# Fitting a minibinder to a polar surface on a DUF1840 protein

How does a small protein grip a surface that water already suits? This site on a DUF1840 family protein from Gammaproteobacteria is rich in glutamine, glutamate and arginine, with few hydrophobic side chains. A binder must make up for the water it displaces from those polar groups.

Target sequence: MITFTTPSWSALSYLQQSGEQMLQMMNCNTQTYMADSAQTIKKSTGIIPAEDVATAIALLQQRSRLADEVQQQQDDMQHELAELPAELQEEPLPSASTRAFPLLELLQAAHNAQEPVIWQHST

Starting binder, a helical minibinder of 78 residues: SEEEFEEQKKEFQALQDRLDEYLLKALDNKEDKKIIRKLAYLYNKYNKSFDKFLDTGEVDEAFEILMEAIEKVLDELQ

All structures and binding changes here are computed, not measured. Each mutant is compared with the reference, the best design so far.

## Asp20 to Trp, Ile36 to His, Tyr43 to Met

The binder gets tryptophan in place of Asp20, histidine in place of Ile36 and methionine in place of Tyr43. Asp20 forms a salt bridge with target Arg63, Tyr43 covers target Leu66 and Val70, and Ile36 is peripheral. Predicted binding is much weaker, with no reliable pose. Losing both a charge pair and aromatic packing may explain it.

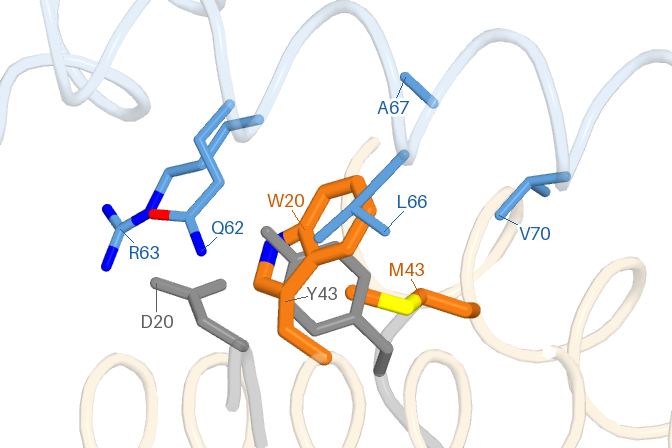
Trp20 and Met43 near target Arg63, Leu66 and Val70, with old side chains gray, new ones orange and target residues blue. Each close-up shows one of several predicted models, with close polar atoms joined by dashes; the description keeps to bonds found in a majority of the models.

## Phe5 to Trp, Lys9 to Phe, Asp20 to Glu

This mutant has tryptophan in place of Phe5, phenylalanine in place of Lys9 and glutamate in place of Asp20. The originals contact target Tyr33 and Thr40, Asn29, and Arg63, respectively. Computed binding goes down. Glu20 keeps the salt bridge, but Trp5 leaves Tyr33 and Phe9 cannot hydrogen-bond to Asn29, so those two are the likelier causes.

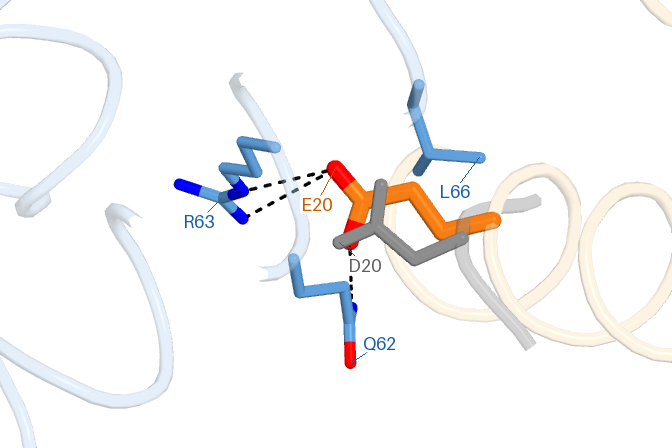
Glutamate in place of Asp20, beside target Gln62, Arg63 and Leu66.

## Arg37 to Tyr

Tyrosine goes in place of Arg37, which lies against target Met77 and pairs with Glu80. Predicted affinity falls sharply, and the binder's placement becomes uncertain. Arginine offers a greasy stem and a positive tip, and tyrosine probably cannot do both jobs.

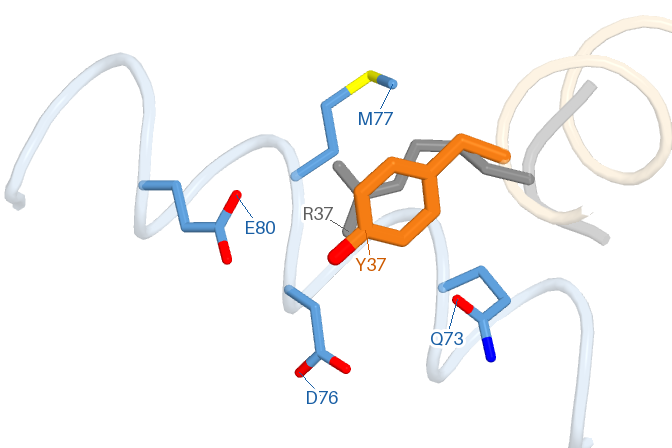
Tyrosine in place of Arg37, near target Met77 and Glu80.

## Ser1 to Trp

Next comes tryptophan in place of Ser1, the binder's N-terminal residue, which only grazes target Tyr33. This is a far poorer predicted binder, without a dependable pose. So faint a contact does not explain the loss.

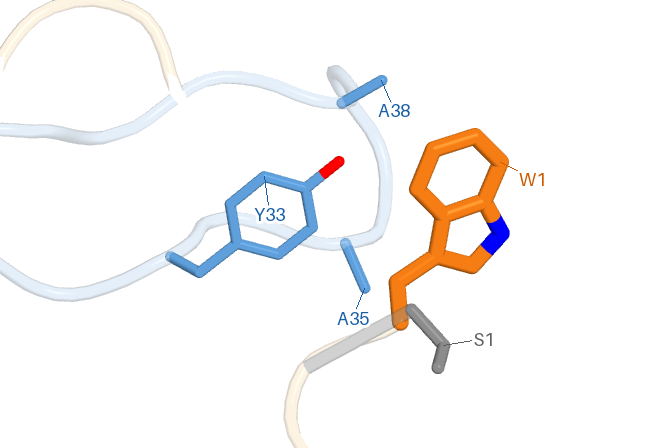
Tryptophan in place of Ser1, near target Tyr33, Ala35 and Ala38.

## Ser1 to Val

Valine in place of Ser1 puts a smaller hydrophobic group by target Tyr33. Computed binding drops steeply, and no clear pose emerges. Bulk alone seems an unlikely explanation.

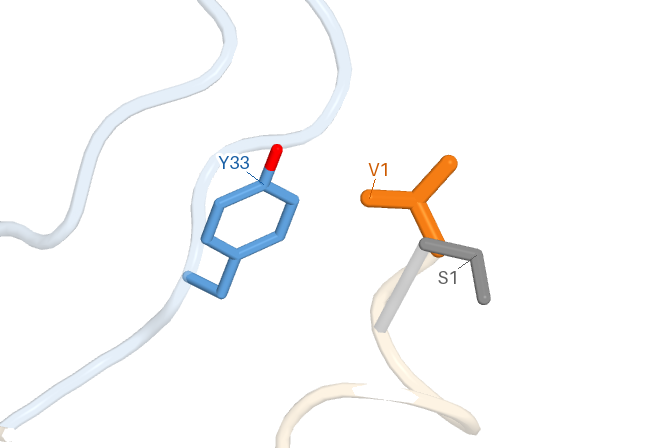
Valine in place of Ser1, beside target Tyr33.

## Ser1 to Ile

Isoleucine in place of Ser1 is one carbon larger than valine at the same spot. The swap is expected to hurt, though less severely, and the pose is again uncertain. This exposed end may prefer a polar residue.

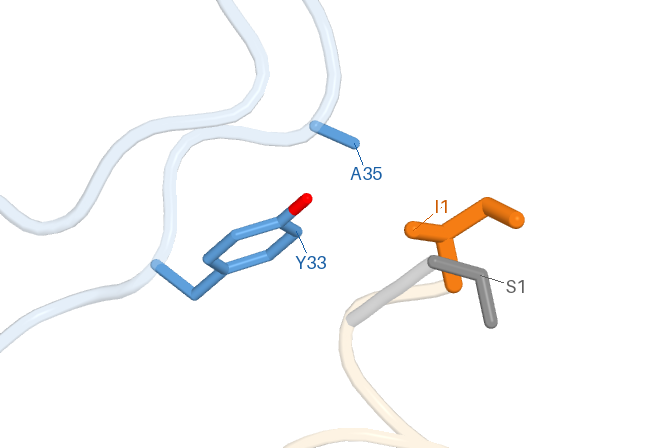
Isoleucine in place of Ser1, near target Tyr33 and Ala35.

## Asn47 to Val

The second helix takes valine in place of Asn47, which has no consistent target contact. Predicted binding is stronger, and this becomes the reference. Val47 makes a hydrogen bond involving backbone with target Gln24, and binder Asp20 gains one to Gln62, while two on the first helix give way to packing. Valine's side chain cannot hydrogen-bond, so it may act by adjusting how the helices sit.

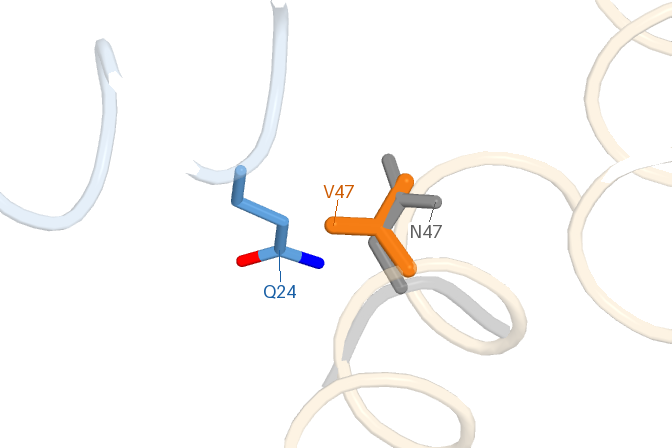
Valine in place of Asn47, beside target Gln24.

## Leu27 to Tyr

Here the binder has tyrosine in place of Leu27, which rests against target Glu69. Predicted affinity falls a long way, leaving no trustworthy pose. The rigid ring may not fit where leucine does.

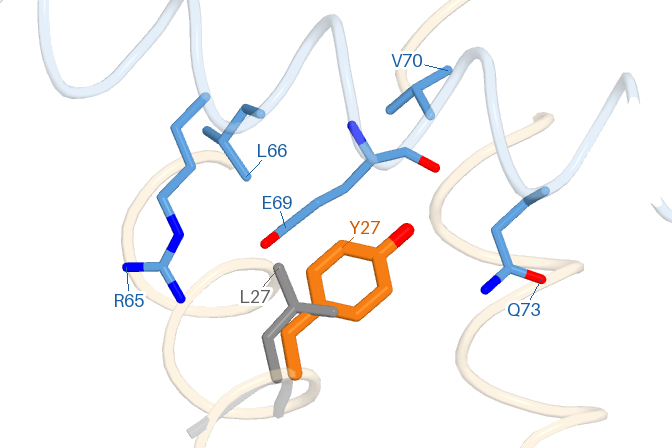
Tyrosine in place of Leu27, near target Arg65, Leu66 and Glu69.

## Phe5 to Tyr, Ile36 to Phe, Ala40 to Gly

The swaps are tyrosine in place of Phe5, phenylalanine in place of Ile36 and glycine in place of Ala40. Phe5 meets target Tyr33 and Thr40, Ile36 meets Gln73, and Ala40 meets Val70 and Gln73. Predicted binding is far weaker. Both new rings make contact, but Gly40 hardly reaches Val70, binder Tyr43 loses it, and the salt bridge to target Glu80 breaks. Helix-loosening glycine or crowding by Phe36 could be responsible.

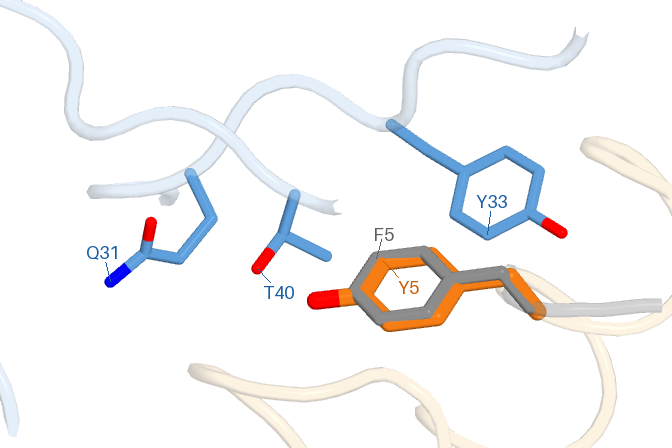
Tyrosine in place of Phe5, among target Gln31, Tyr33 and Thr40.

## Phe12 to Ile, Asn44 to Glu, Phe50 to Leu

This mutant carries isoleucine in place of Phe12, glutamate in place of Asn44 and leucine in place of Phe50. Phe12 has no lasting target contact, Asn44 touches target Val70, and Phe50 skims Gln24. Computed binding goes up, and all three carry forward. Glu44 hydrogen-bonds to target Gln74, and binder Leu50 and Leu54 settle against Gln24, though binder Asp55 loses hydrogen bonds. Closer packing may help, but no single swap can be credited.

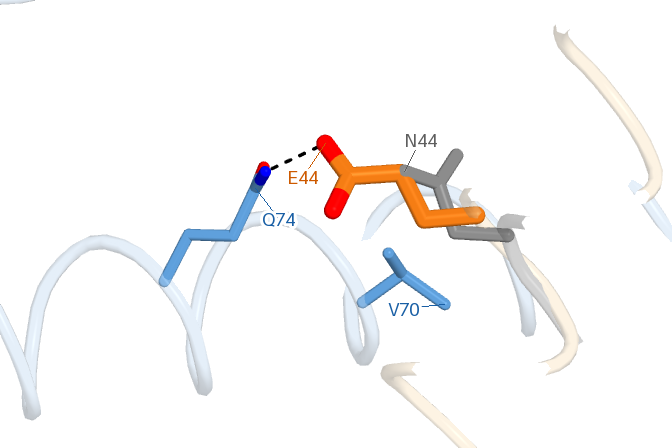
Glutamate in place of Asn44, beside target Val70 and Gln74.

## Phe5 to Tyr, Leu24 to His, Gly57 to Asn

Now there is tyrosine in place of Phe5, histidine in place of Leu24 and asparagine in place of Gly57. Phe5 covers target Gln31, Tyr33 and Thr40, Leu24 meets Gln62 and Leu66, and Gly57 brushes Gln31 and Thr40. The combination is expected to hurt badly. The binder docks differently, with His24 near target Ser44 and Gln120, perhaps because histidine suits Leu66 poorly.

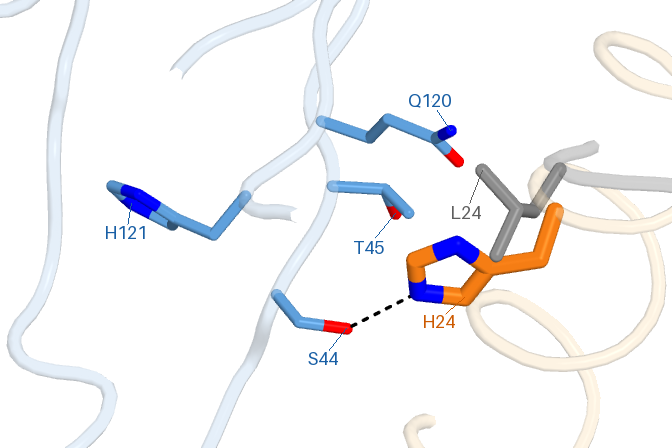
Histidine in place of Leu24 near target Ser44, Thr45 and Gln120, with the reference overlaid on the mutant's pose.

## Thr56 to Ser

Serine goes in place of Thr56, which shares a backbone hydrogen bond with target Thr40. Computed binding goes down sharply, and the pose is unresolved. Serine could make the same bond, so the contacts leave this unexplained.

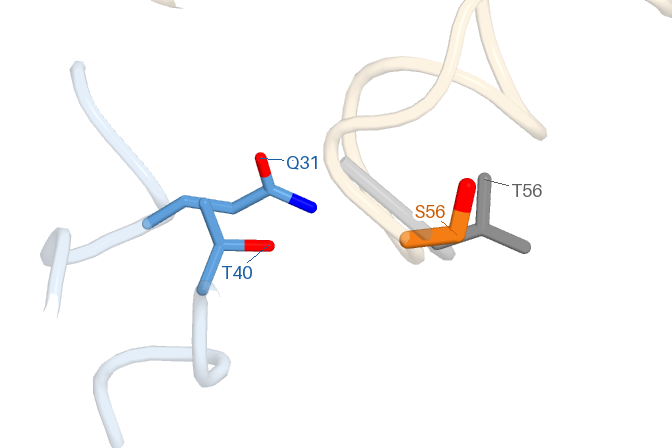
Serine in place of Thr56 near target Gln31 and Thr40, overlaid on the reference pose.

## Glu44 to Ala

The next swap is alanine in place of Glu44, which lies against target Val70 and hydrogen-bonds to Gln74. Predicted affinity rises, making this the reference. Ala44 scarcely touches either residue, while binder Gln16 gains a hydrogen bond to target Gln24. Alanine may help by favoring the helix and removing a charge near Val70. The Gln74 bond appears dispensable.

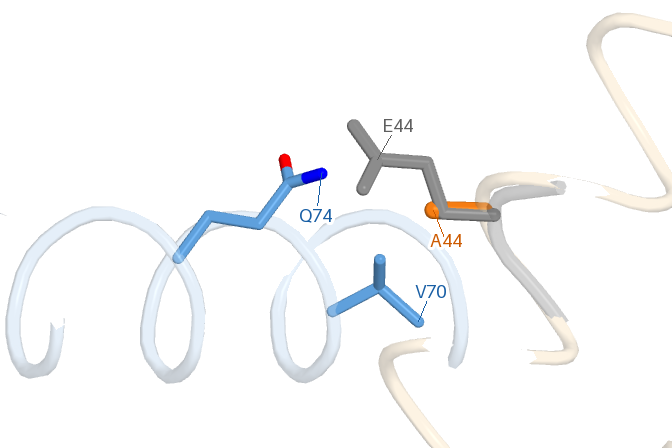
Alanine in place of Glu44, beside target Val70 and Gln74.

## Asp51 to Ser

The binder gets serine in place of Asp51, at the fringe of target Gln24. Predicted binding is about the same, and the reference stays. Ser51 is equally peripheral, suggesting the charge matters little.

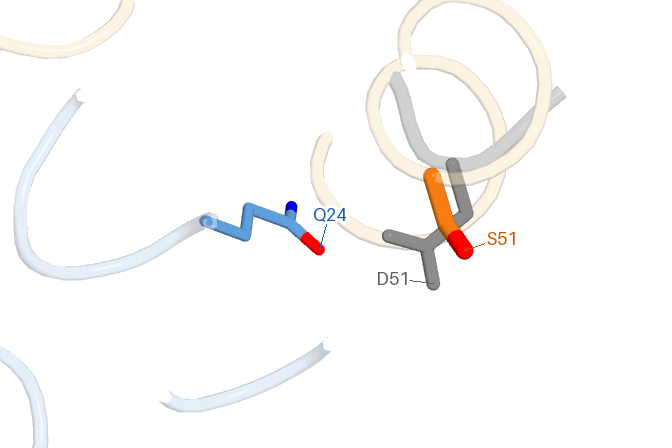
Serine in place of Asp51, near target Gln24.

## Ser1 to Ile in the current reference

Isoleucine in place of Ser1 returns, with the serine now making a backbone hydrogen bond to target Tyr33. The mutant is a poorer predicted binder. Ile1 leans on Tyr33 but loses that bond, apparently an unfavorable trade.

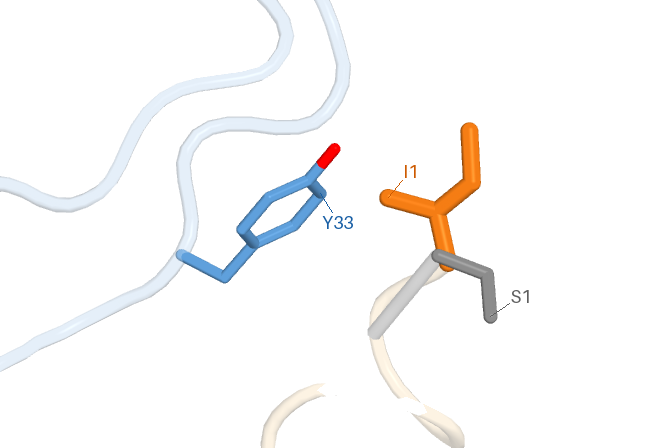
Isoleucine in place of Ser1, beside target Tyr33.

## Leu23 to Phe, Asp51 to Ser, Ile65 to Lys

This mutant combines phenylalanine in place of Leu23, serine in place of Asp51 and lysine in place of Ile65. Leu23 sits on target Leu66, Asp51 grazes Gln24, and Ile65 makes no regular target contact. Predicted affinity falls steeply. The pose shifts, taking Phe23 to target Thr45 and Ile118. Since Ser51 alone is neutral, suspicion falls on the larger ring, or on lysine disturbing the binder's fold.

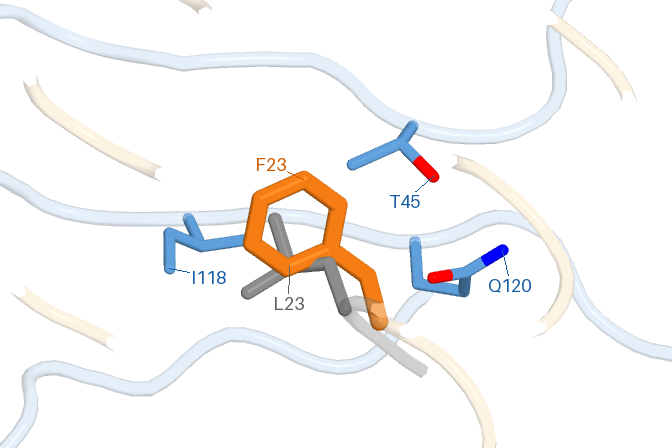
Phenylalanine in place of Leu23 near target Thr45 and Ile118, with the reference overlaid on the mutant's pose.

## Phe5 to Tyr, Asp51 to Ser, Val73 to Tyr

Here we have tyrosine in place of Phe5, serine in place of Asp51 and tyrosine in place of Val73. Phe5 covers target Gln31, Tyr33 and Thr40, Asp51 borders Gln24, and Val73 is outside the interface. Computed binding holds about level, so the reference stands. Tyr5 keeps the Tyr33 and Thr40 packing and hydrogen-bonds to Gln31, suggesting that its companion swaps caused the earlier losses.

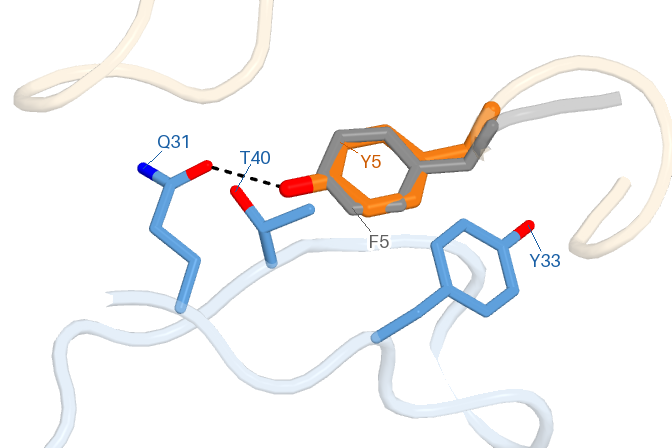
Tyrosine in place of Phe5, with target Gln31, Tyr33 and Thr40.

## Leu24 to Asn, Ile36 to His, Arg37 to Gly

The binder takes asparagine in place of Leu24, histidine in place of Ile36 and glycine in place of Arg37. The originals touch target Leu66, Gln73, and Met77 and Glu80, respectively. Predicted binding is much weaker, with no settled pose. Losing hydrophobic cover and a salt bridge together is the likely reason.

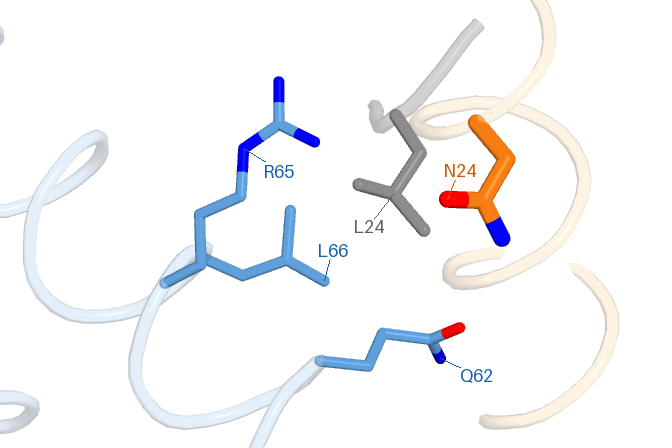
Asparagine in place of Leu24 near target Gln62, Arg65 and Leu66, overlaid on the reference pose.

## Leu27 to His, Phe53 to Gly, Leu54 to Ser

This mutant has histidine in place of Leu27, glycine in place of Phe53 and serine in place of Leu54. Leu27 meets target Glu69, the other two make backbone hydrogen bonds with Gln31, and Leu54 also covers Gln24. It is a far poorer predicted binder, with no convincing placement. Removing three hydrophobic side chains may undermine both interface and fold.

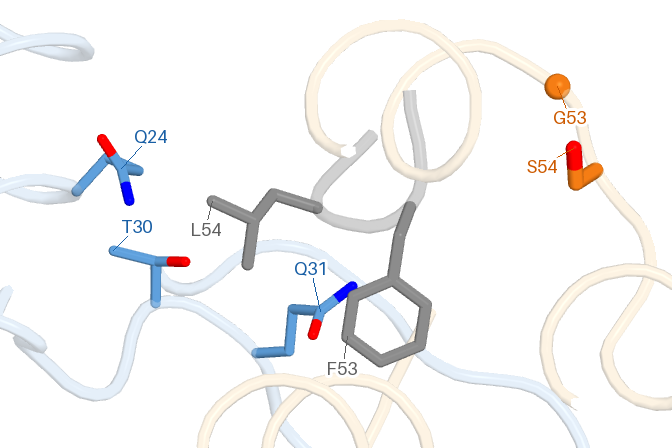
Serine in place of Leu54 and glycine in place of Phe53 near target Gln24, Thr30 and Gln31, overlaid on the reference pose.

## What this target wants

The best design carries Ile12, Ala44, Val47 and Leu50. Its predicted binding is far stronger than the starting binder's, and its interface is confidently modelled.

Final sequence: SEEEFEEQKKEIQALQDRLDEYLLKALDNKEDKKIIRKLAYLYAKYVKSLDKFLDTGEVDEAFEILMEAIEKVLDELQ

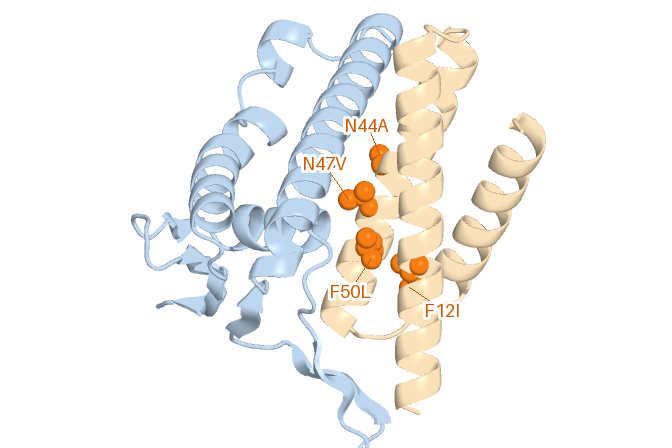
The final complex, with the target pale blue, the binder pale orange and side chains that differ from the start as orange spheres.

The predictions favor a compact hydrophobic patch bordered by matched charges. Binder Leu23, Leu24 and Tyr43 cover target Leu66, Ala40 and Tyr43 meet Val70, and Leu27 rests on Glu69. Around them, binder Asp17 and Asp20 pair with target Arg63, Asp28 with Arg65, Arg37 with Glu80, and Asp55 with Lys42, though Asp55 also sits near the like-charged target Glu20.

Elsewhere, they favor binder leucines at 50 and 54 against target Gln24, valine at 47, alanine at 44, and phenylalanine or tyrosine at 5 against target Tyr33. Binder position 51 accepts aspartate or serine.

They disfavor hydrophobic residues in place of binder Ser1, tyrosine at 27 or 37, and serine at 56. Mutants that put polar residues at binder position 24 or glycine in the second helix also fare poorly in the predictions, although those swaps never appear alone.